The target was the Spo0B domain-containing protein.

Target sequence: MNRRDIYFKMKHDFANQLQLIDTYTQLGEHEKRDRLIQSVVMSFKDEQDFLKLPLNQTIDCYIRYKIEQHKFDFAFEIGTLSSAIGLYDRRVSSIFNDVFADAGHRIEEKGLITISIFETEAAFELLFVLTGRIMDKAIHPAITEMNQNLVEYEYEINKRGV

Starting nanobody, numbered sequentially along the chain: QVQLVESGGGVVQPGRSLRLSCAASGSTDSIIAMGWYRQAPGKQRELVASIRVRLGKTNYADSVKGRFTISRDNSKNTMYLQMNSLKPEDTAVYYCYARVVELNDNGEFVLFMYWGQGTQVTVSS

Modelled complex:
């Protein structure tokens, strides 16, 4: 993964969002503009919450898929997490890679993967929702629901000593 | 689009219970998560509880674990927050929210956040 490619991707995405905000302002579409601003702010904050986790291998996996494929984009919902999730970085990275590779076989374009990470007393729970036009209905061990527009994946990582 | 309507707020004594409701209408099949934030005067809005719509998985702030329970009735598109053993520090405006996957004007799926109007909960003697 090339640092230059990461930088250009980030610049391009940010510039596109700013241009749309400017366009809505010039057109007097204030409601659309305000919704877009709220969406962009939340997306940025949610991604920052993920990028701050002690999950270096997992973050590298995420960035690779974000840059190298265009079939789907990403959204995050990060709950309150202890730093203990860092003990499971290799396993979380393997889960991300497994889900993203599987999702790439099921959708050709314009998808969204929503990634949710939560902590309970006993476990870390990872939930992935692929939304889009689902072309392939093959079974996968982690899938908990699937239809023509949605695939849901669930993983649980039990914490030691619980 | 999604509309959220809260109800169930009020004034109660410490140690009592309240049940908040949030009814969702509109394009509700696209909701992937719902939950509650709260904001006390002069404080930042904080997450209280959330629930994943299809799987029913829940998440709670540490300050409410064991006292509050979030649940959802899929048939009614209504989410509930049962608040037990209420404390004065639970006093806040409670906002229902929904996370919704929608197509934008460019035909791309995007995750949007929708909010209710808020309902006041006051816990005082």
């Amino acid at each position: 993964m090339n640092r230059r490619d990461i930088y250009f991707k980030m610049k391009h995405d940010f510039a596109n969002q700013l241009q749309l905000i400017d366009t809505y302002t010039q057109l007097g579409e204030h409601e659309k503009r305000d919704r877009l601003i709220q969406s962009v702010v939340m997306s940025f904050k949610d991604e920052q919450d993920f990028l701050k986790l002690p999950l270096n291998q997992t973050i590298d996996c995420y960035i690779r898929y974000k840059i190298e494929q265009h079939k789907f984009d990403f959204a995050f919902e990060i709950g309150t997490l202890s730093s203990a999730i860092g003990l499971y970085d290799r396993r979380v990275s393997s889960i991300f890679n497994d889900v993203f590779a599987d999702a790439g076989h099921r959708i050709e374009e314009k998808g969204l993967i929503t990634i949710s990470i939560f902590e309970t007393e006993a476990a870390f729970e990872l939930l992935f929702v692929l939304t889009g036009r689902i072309m392939d209905k093959a079974i996968h061990p982690a899938i908990t629901e699937m239809n023509q527009n949605l695939v849901e994946y669930e993983y649980e990582i039990n914490k030691r000593g619980v | 689009q999604v509309q959220l309507v809260e109800s169930g707020g009020g004034v109660v004594q410490p140690g009592r219970s309240l049940r908040l409701s949030c009814a969702a209408s509109g394009s509700t099949d696209s909701i992937i998560a719902m939950g509650w934030y709260r904001q006390a005067p002069g404080k930042q809005r904080e997450l209280v509880a959330s629930i994943r719509v299809r799987l029913g998985k829940t998440n709670y702030a540490d300050s409410v674990k064991g006292r509050f329970t979030i649940s959802r009735d899929n048939s009614k598109n209504t989410m509930y927050l049962q608040m037990n053993s209420l404390k004065p520090e639970d006093t806040a405006v409670y906002y229902c929210y929904a996370r919704v996957v929608e197509l934008n004007d460019n035909g791309e799926f995007v995750l949007f956040m929708y909010w209710g109007q808020g309902t006041q909960v006051t816990v005082s003697s």

Every structure and outcome described here came from a model's prediction, and none from an experiment.

## Step 1: Positions 52, 97 and 109

We began with R52L+Y97K+F109L in the binder, which was predicted to impair binding. In CDR2, R52 had made a salt bridge with the target's E77, hydrogen-bonded to S116 and rested on F118. Leucine, with no polar group, touched only L127. In CDR3, K97 found no lasting partner, and L109 only grazed the patch around target T131 and G132 where phenylalanine had sat. The cost could not be assigned to one substitution. The starting design remained the incumbent, our best so far.

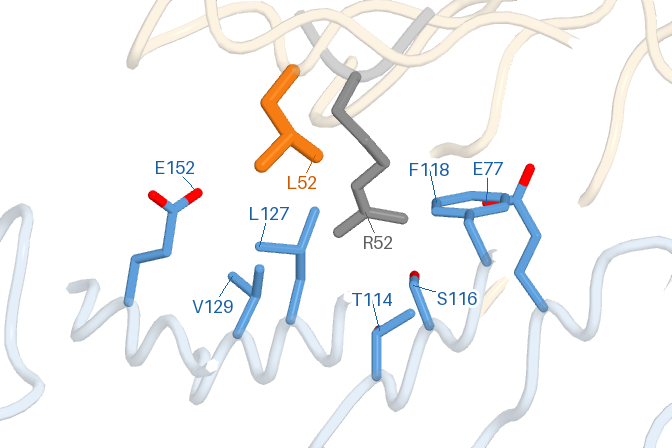
R52L near target E77, S116, F118 and L127, with the old side chain gray, the new one orange and target residues blue. Only one of the repeated predictions is pictured each time, with dashes for its possible hydrogen bonds; the text counts only contacts that most of the models share.

## Step 2: Positions 52, 55 and 109

R52P+L55A+F109W left computed binding about the same. Proline also traded the contacts of R52 for target L127, while A55 and the binder's K57 lost their packing against that leucine. W109 covered target G111 as well as T131 and G132. Losses and gains may have cancelled, but the arginine was evidently replaceable. The incumbent stayed.

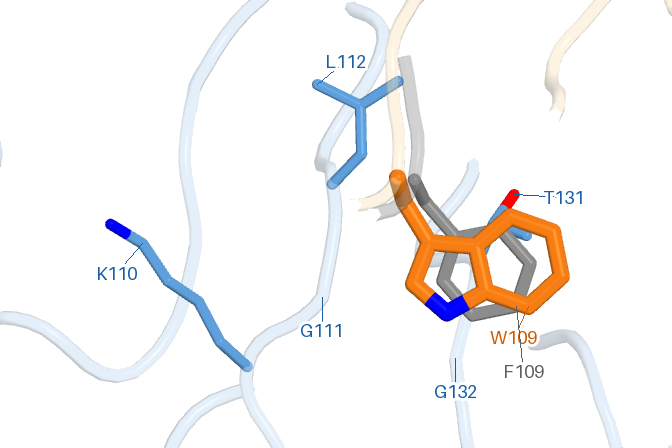
F109W beside target G111, T131 and G132.

## Step 3: Position 109

Alone, F109L was predicted to be neutral and was not kept. Leucine held on to target T131 and exchanged G132 for G111, so this patch apparently did not need an aromatic ring. That turned suspicion for step 1 toward R52L, Y97K or the combination.

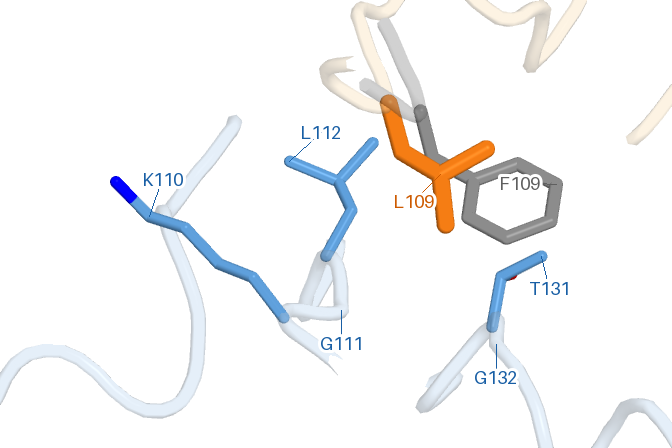
F109L beside target G111, T131 and G132.

## Step 4: Positions 112 and 114

With F112K+Y114H, computed binding went down sharply, and we set the pair aside. These CDR3 residues had both met a target helix, F112 lying against R35 and S39 and Y114 hydrogen-bonding to R35. The variant could not be placed reliably, so there were no new contacts to read. A lysine beside an arginine might well be repelled, though that was only an inference.

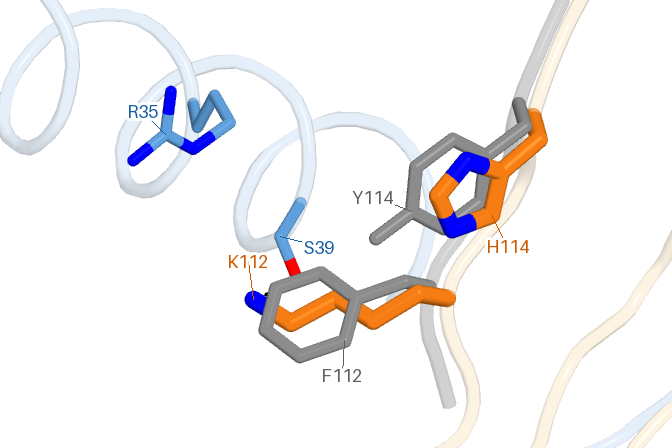
F112K+Y114H with target R35 and S39.

## Step 5: Position 104

N104F, in CDR3, was predicted to be harmless, with no clear benefit. Asparagine had lacked a regular partner, whereas phenylalanine settled against the target's hydrophobic L20, Y24 and L36. The backbone of binder L111 also gained a hydrogen bond to target S39. Attractive as these contacts looked, they were not enough to displace the incumbent.

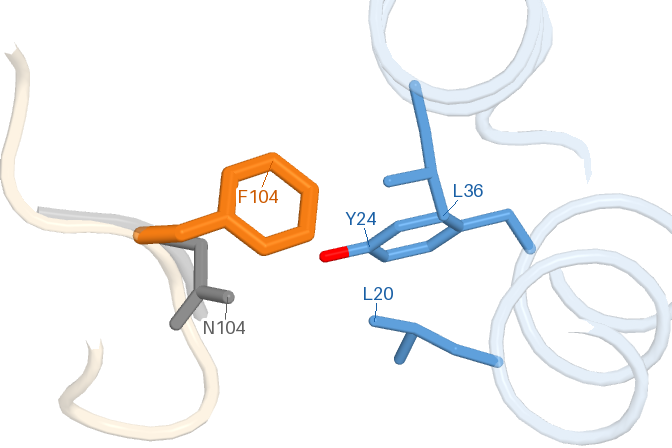
N104F with target L20, Y24 and L36.

## Step 6: Positions 32, 54 and 55

Three tyrosines, I32Y+R54Y+L55Y, were predicted to be deleterious. I32, in CDR1, had touched target T114. In CDR2, R54 had paired with target E145 and E152, and L55 had leaned on L127. All three new rings gathered around target E145, and the pose shifted. Binder R52 picked up E152 but let go of E77 and S116. The added bulk probably drew the loops out of their original seat, and none of it was retained.

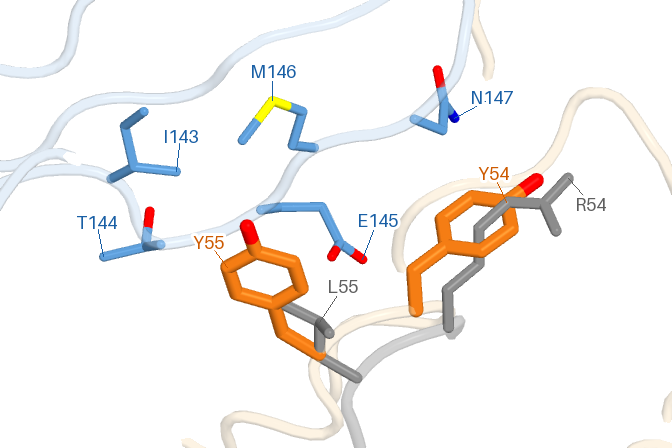
R54Y+L55Y beside target I143 through N147, with the old binder superimposed on the new pose.

## Step 7: Positions 102, 107 and 109

E102W+G107L+F109G, all in CDR3, was predicted to be very harmful. It removed the salt bridge from E102 to target R35, put a side chain on a glycine near target K110, and stripped away the ring that had covered T131 and G132. No trustworthy pose emerged, so lost contacts and altered loop shape both remained possible causes. The incumbent stood.

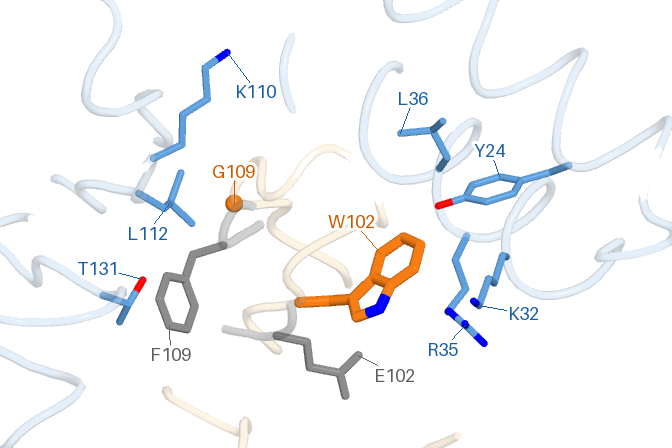
E102W+F109G with target residues including R35, K110 and T131.

## Step 8: Position 50

Computed binding hardly moved with S50M. This CDR2 serine had only brushed target E77 and F118, and the longer, nonpolar methionine reached F118 properly. Binder R99 gained a salt bridge to E77, while binder K57 slipped off L127. It looked like an even trade, and serine stayed.

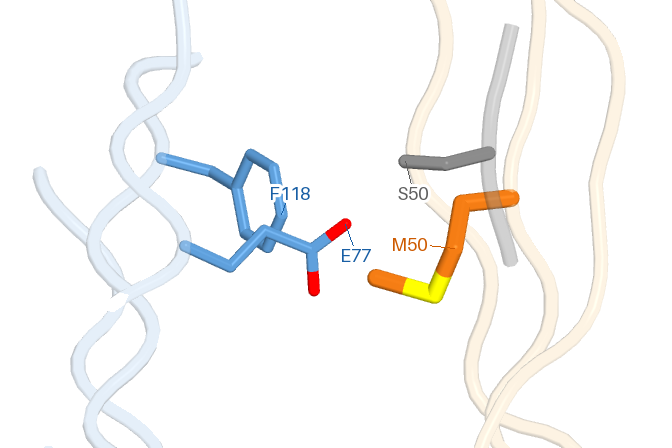
S50M near target E77 and F118.

## Step 9: Positions 55 and 104

L55A+N104F was predicted to improve binding and became the incumbent. F104 again nestled against target L20, Y24 and L36, and the L111 backbone bond to S39 returned. A55 had little contact with target L127, and binder R54 lost its salt bridge to E152, but binder N59 now lay against target G79 and hydrogen-bonded to the T80 backbone. Since N104F alone had been neutral, the smaller residue at 55 perhaps let CDR2 settle, either by itself or in concert with F104.

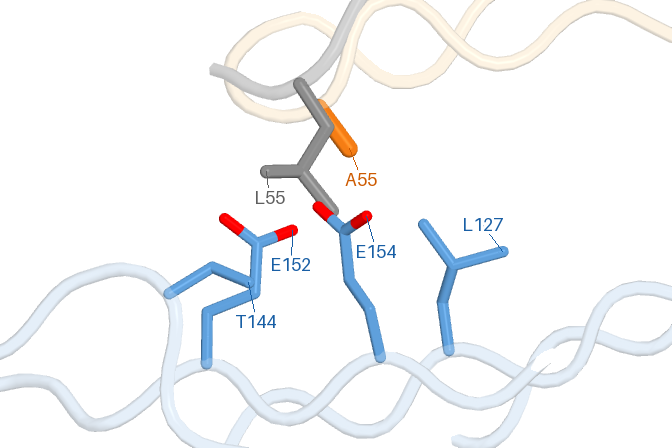
L55A near target L127, E152 and E154.

## Step 10: Position 112

F112Y added just a hydroxyl, yet computed binding went down. Tyrosine still lay against target R35 but no longer against S39. Farther away, the binder's S50, K57 and N59 lost contacts with target E77, F118 and G79, respectively. The ring's fit against the helix seemed exact enough for a small change to disturb CDR2. We kept phenylalanine.

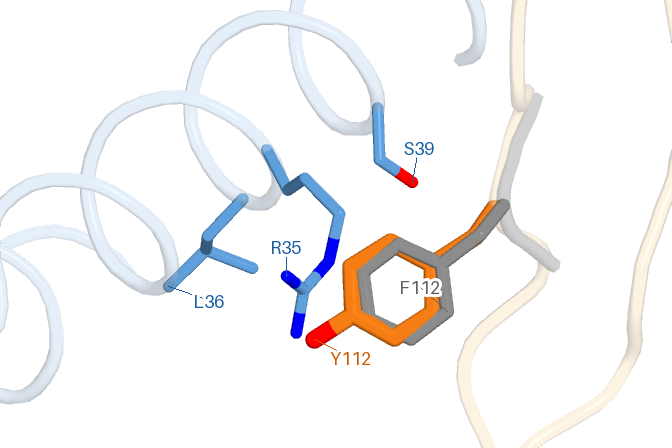
F112Y beside target R35, L36 and S39.

## Step 11: Positions 50, 101 and 111

S50H+V101F+L111A was predicted to impair binding severely and was dropped. In the incumbent, S50 hydrogen-bonded to target E77, whereas histidine rested on F118. In CDR3, V101 had fitted against target L112 and T131, and the larger phenylalanine kept only T131. A111 lost both the packing on target A75 and the backbone bond to S39. Side-chain size probably mattered along these target strands, though the three effects could not be separated.

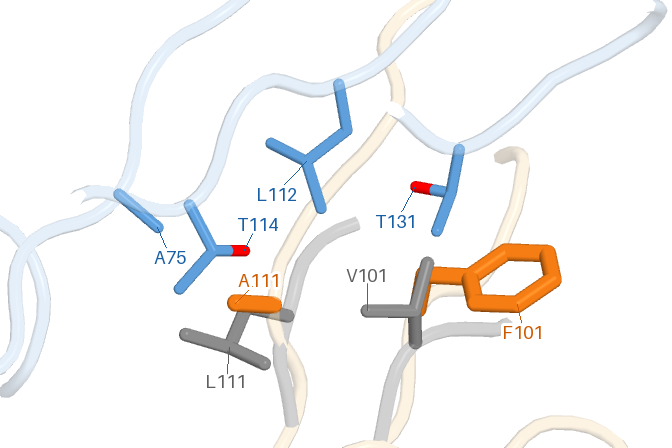
V101F+L111A with target A75, L112, T114 and T131.

## Step 12: Positions 54 and 112

R54L+F112P was predicted to be harmful. L54 replaced the salt bridge to target E145 with packing against E145, L150 and E152. P112 left target R35 and scarcely reached S39, and the same three CDR2 contacts vanished as in step 10. That echo suggested position 112 was at least partly responsible. The incumbent was unchanged.

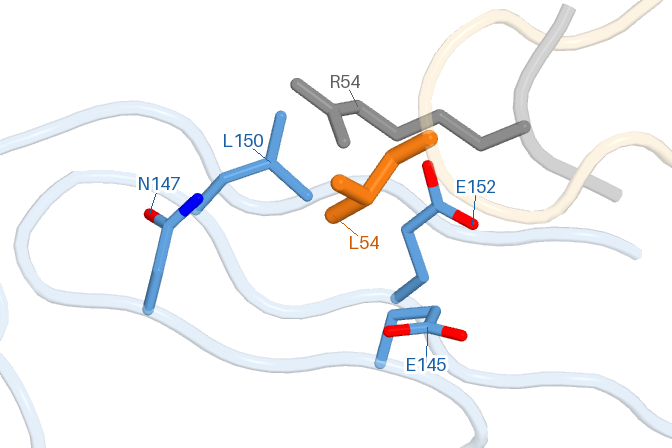
R54L near target E145, L150 and E152.

## Step 13: Position 52

With R52H, computed binding went up, giving a new incumbent. By now the arginine had no salt bridge to target E77, though it still hydrogen-bonded to S116 and touched F118 and L127. Histidine kept only L127, so the contacts did not explain the gain. Leucine and proline had touched the same residue in designs that did not improve, so shortening the side chain was no general recipe.

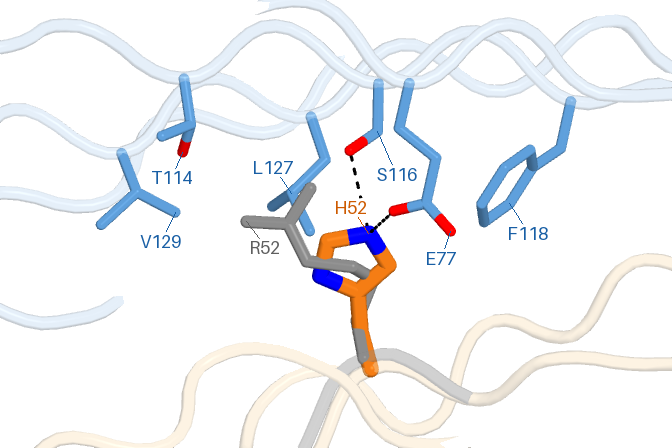
R52H near target S116, F118 and L127.

## Step 14: Positions 55, 99 and 101

A55Y+R99H+V101S was predicted to be strongly deleterious, and we did not carry it forward. Y55 and S101 made new hydrogen bonds to target E154 and T131, respectively, although S101 lost L112. In CDR3, R99 had formed a salt bridge with target D46 and a hydrogen bond to the F76 backbone, while the shorter histidine engaged only E77. Binder N59 also came away from target G79 and T80. The new bonds apparently could not repay those losses.

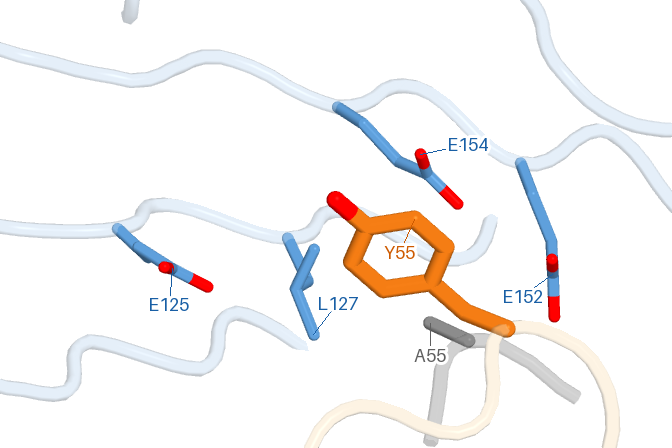
A55Y near target L127 and E154.

## Step 15: Positions 59 and 105

Computed binding fell steeply with N59Q+D105L. Glutamine, one carbon longer than asparagine, kept target F118 but lost G79 and the T80 backbone bond, and binder Y60 lost its own bond to T80. In CDR3, D105 had offered a salt bridge to target K32 and a hydrogen bond to Y24, whereas leucine could only rest on Y24. Either polar anchor might have been decisive, and the incumbent retained both.

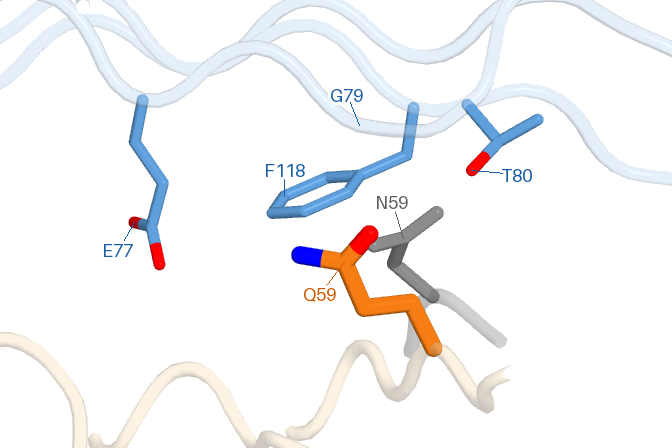
N59Q near target G79, T80 and F118.

## Step 16: Positions 99 and 111

R99Q+L111I was predicted to weaken binding greatly and was discarded. Isoleucine preserved what leucine had done at target S39 and A75, and added L112. Glutamine, uncharged and shorter than arginine, lost target D46 and F76 and only skimmed E77. That made R99Q the likelier cause, although it was never tried alone.

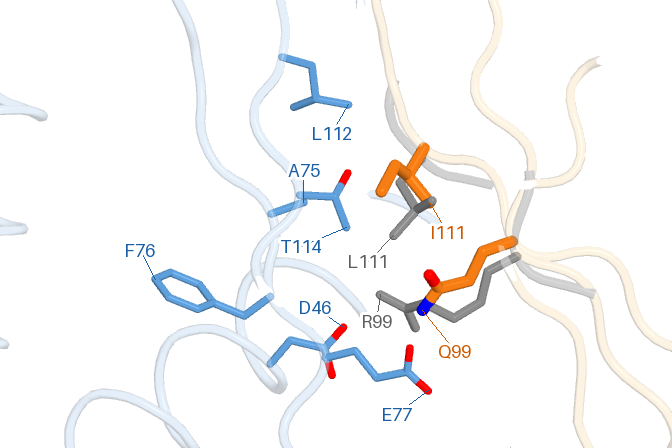
R99Q+L111I with target D46, A75, F76, E77 and L112.

## Step 17: Positions 50, 99 and 112

For S50D+R99P+F112I, the predicted harm to binding was large. D50 put a negative charge beside target E77, where serine had made a hydrogen bond. P99 had no lasting contact with the target, and I112 kept R35 but lost S39. Each offered a plausible reason for the decline, and the incumbent held.

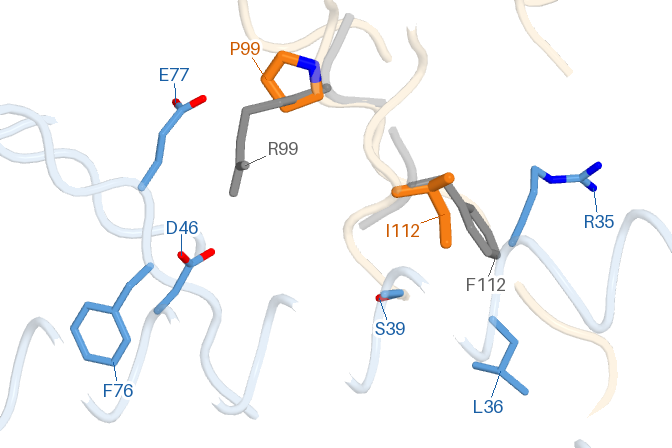
R99P+F112I with target R35, S39, D46, F76 and E77.

## Step 18: Positions 33, 54 and 109

A33S+R54G+F109L was predicted to be beneficial and became the incumbent. In CDR1, the new hydroxyl of S33 hydrogen-bonded to target E77, as binder S50 let go of it. G54 gave up the salt bridge to target E145, while the binder's I32 and A55 gained packing on V129 and E154, respectively. L109 lay against target G111, L112 and T131. F109L had been neutral in the starting design, which hinted at the other two substitutions, but neither was isolated.

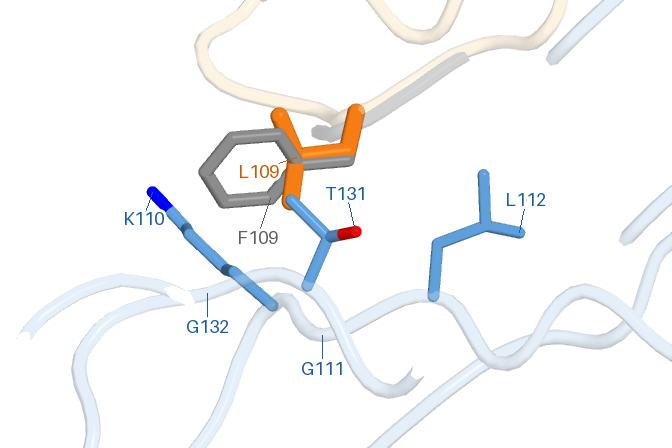
F109L beside target G111, L112 and T131.

## What the target wanted

The best design overall carried A33S+R52H+R54G+L55A+N104F+F109L. Its predicted binding was far better than at the start, and its interface was modelled with confidence.

Final sequence: QVQLVESGGGVVQPGRSLRLSCAASGSTDSIISMGWYRQAPGKQRELVASIHVGAGKTNYADSVKGRFTISRDNSKNTMYLQMNSLKPEDTAVYYCYARVVELFDNGELVLFMYWGQGTQVTVSS

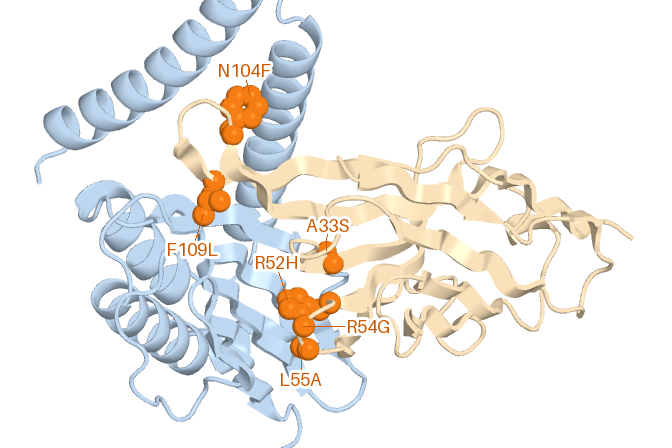
The final complex, with the target pale blue, the binder pale orange and side chains that differ from the start as orange spheres.

The predictions favored a CDR3 anchored by complementary charges: R99 to target D46, E102 to target R35 and D105 to target K32. Every design that replaced one of these fared far worse, though always alongside other substitutions. Around them, the preferred binder side chains were nonpolar and closely fitted: phenylalanine at 112 against target R35 and S39, phenylalanine at 104 against L20, Y24 and L36, valine at 101 against L112 and T131, and leucine at 111 against A75. Position 109 tolerated leucine or an aromatic ring.

In the binder's other loops, the predictions leaned toward compact residues: serine at 33 to bond with target E77, histidine at 52 and alanine at 55 by L127, glycine at 54, and asparagine at 59 for the T80 backbone. Of these, only H52 showed a predicted benefit on its own.

The predictions argued against altering the binder's F112, even to tyrosine, and against shortening R99. Less directly, they disfavored tyrosines around binder positions 54 and 55 and an acidic side chain next to target E77. Extra contacts alone did not reliably raise computed binding.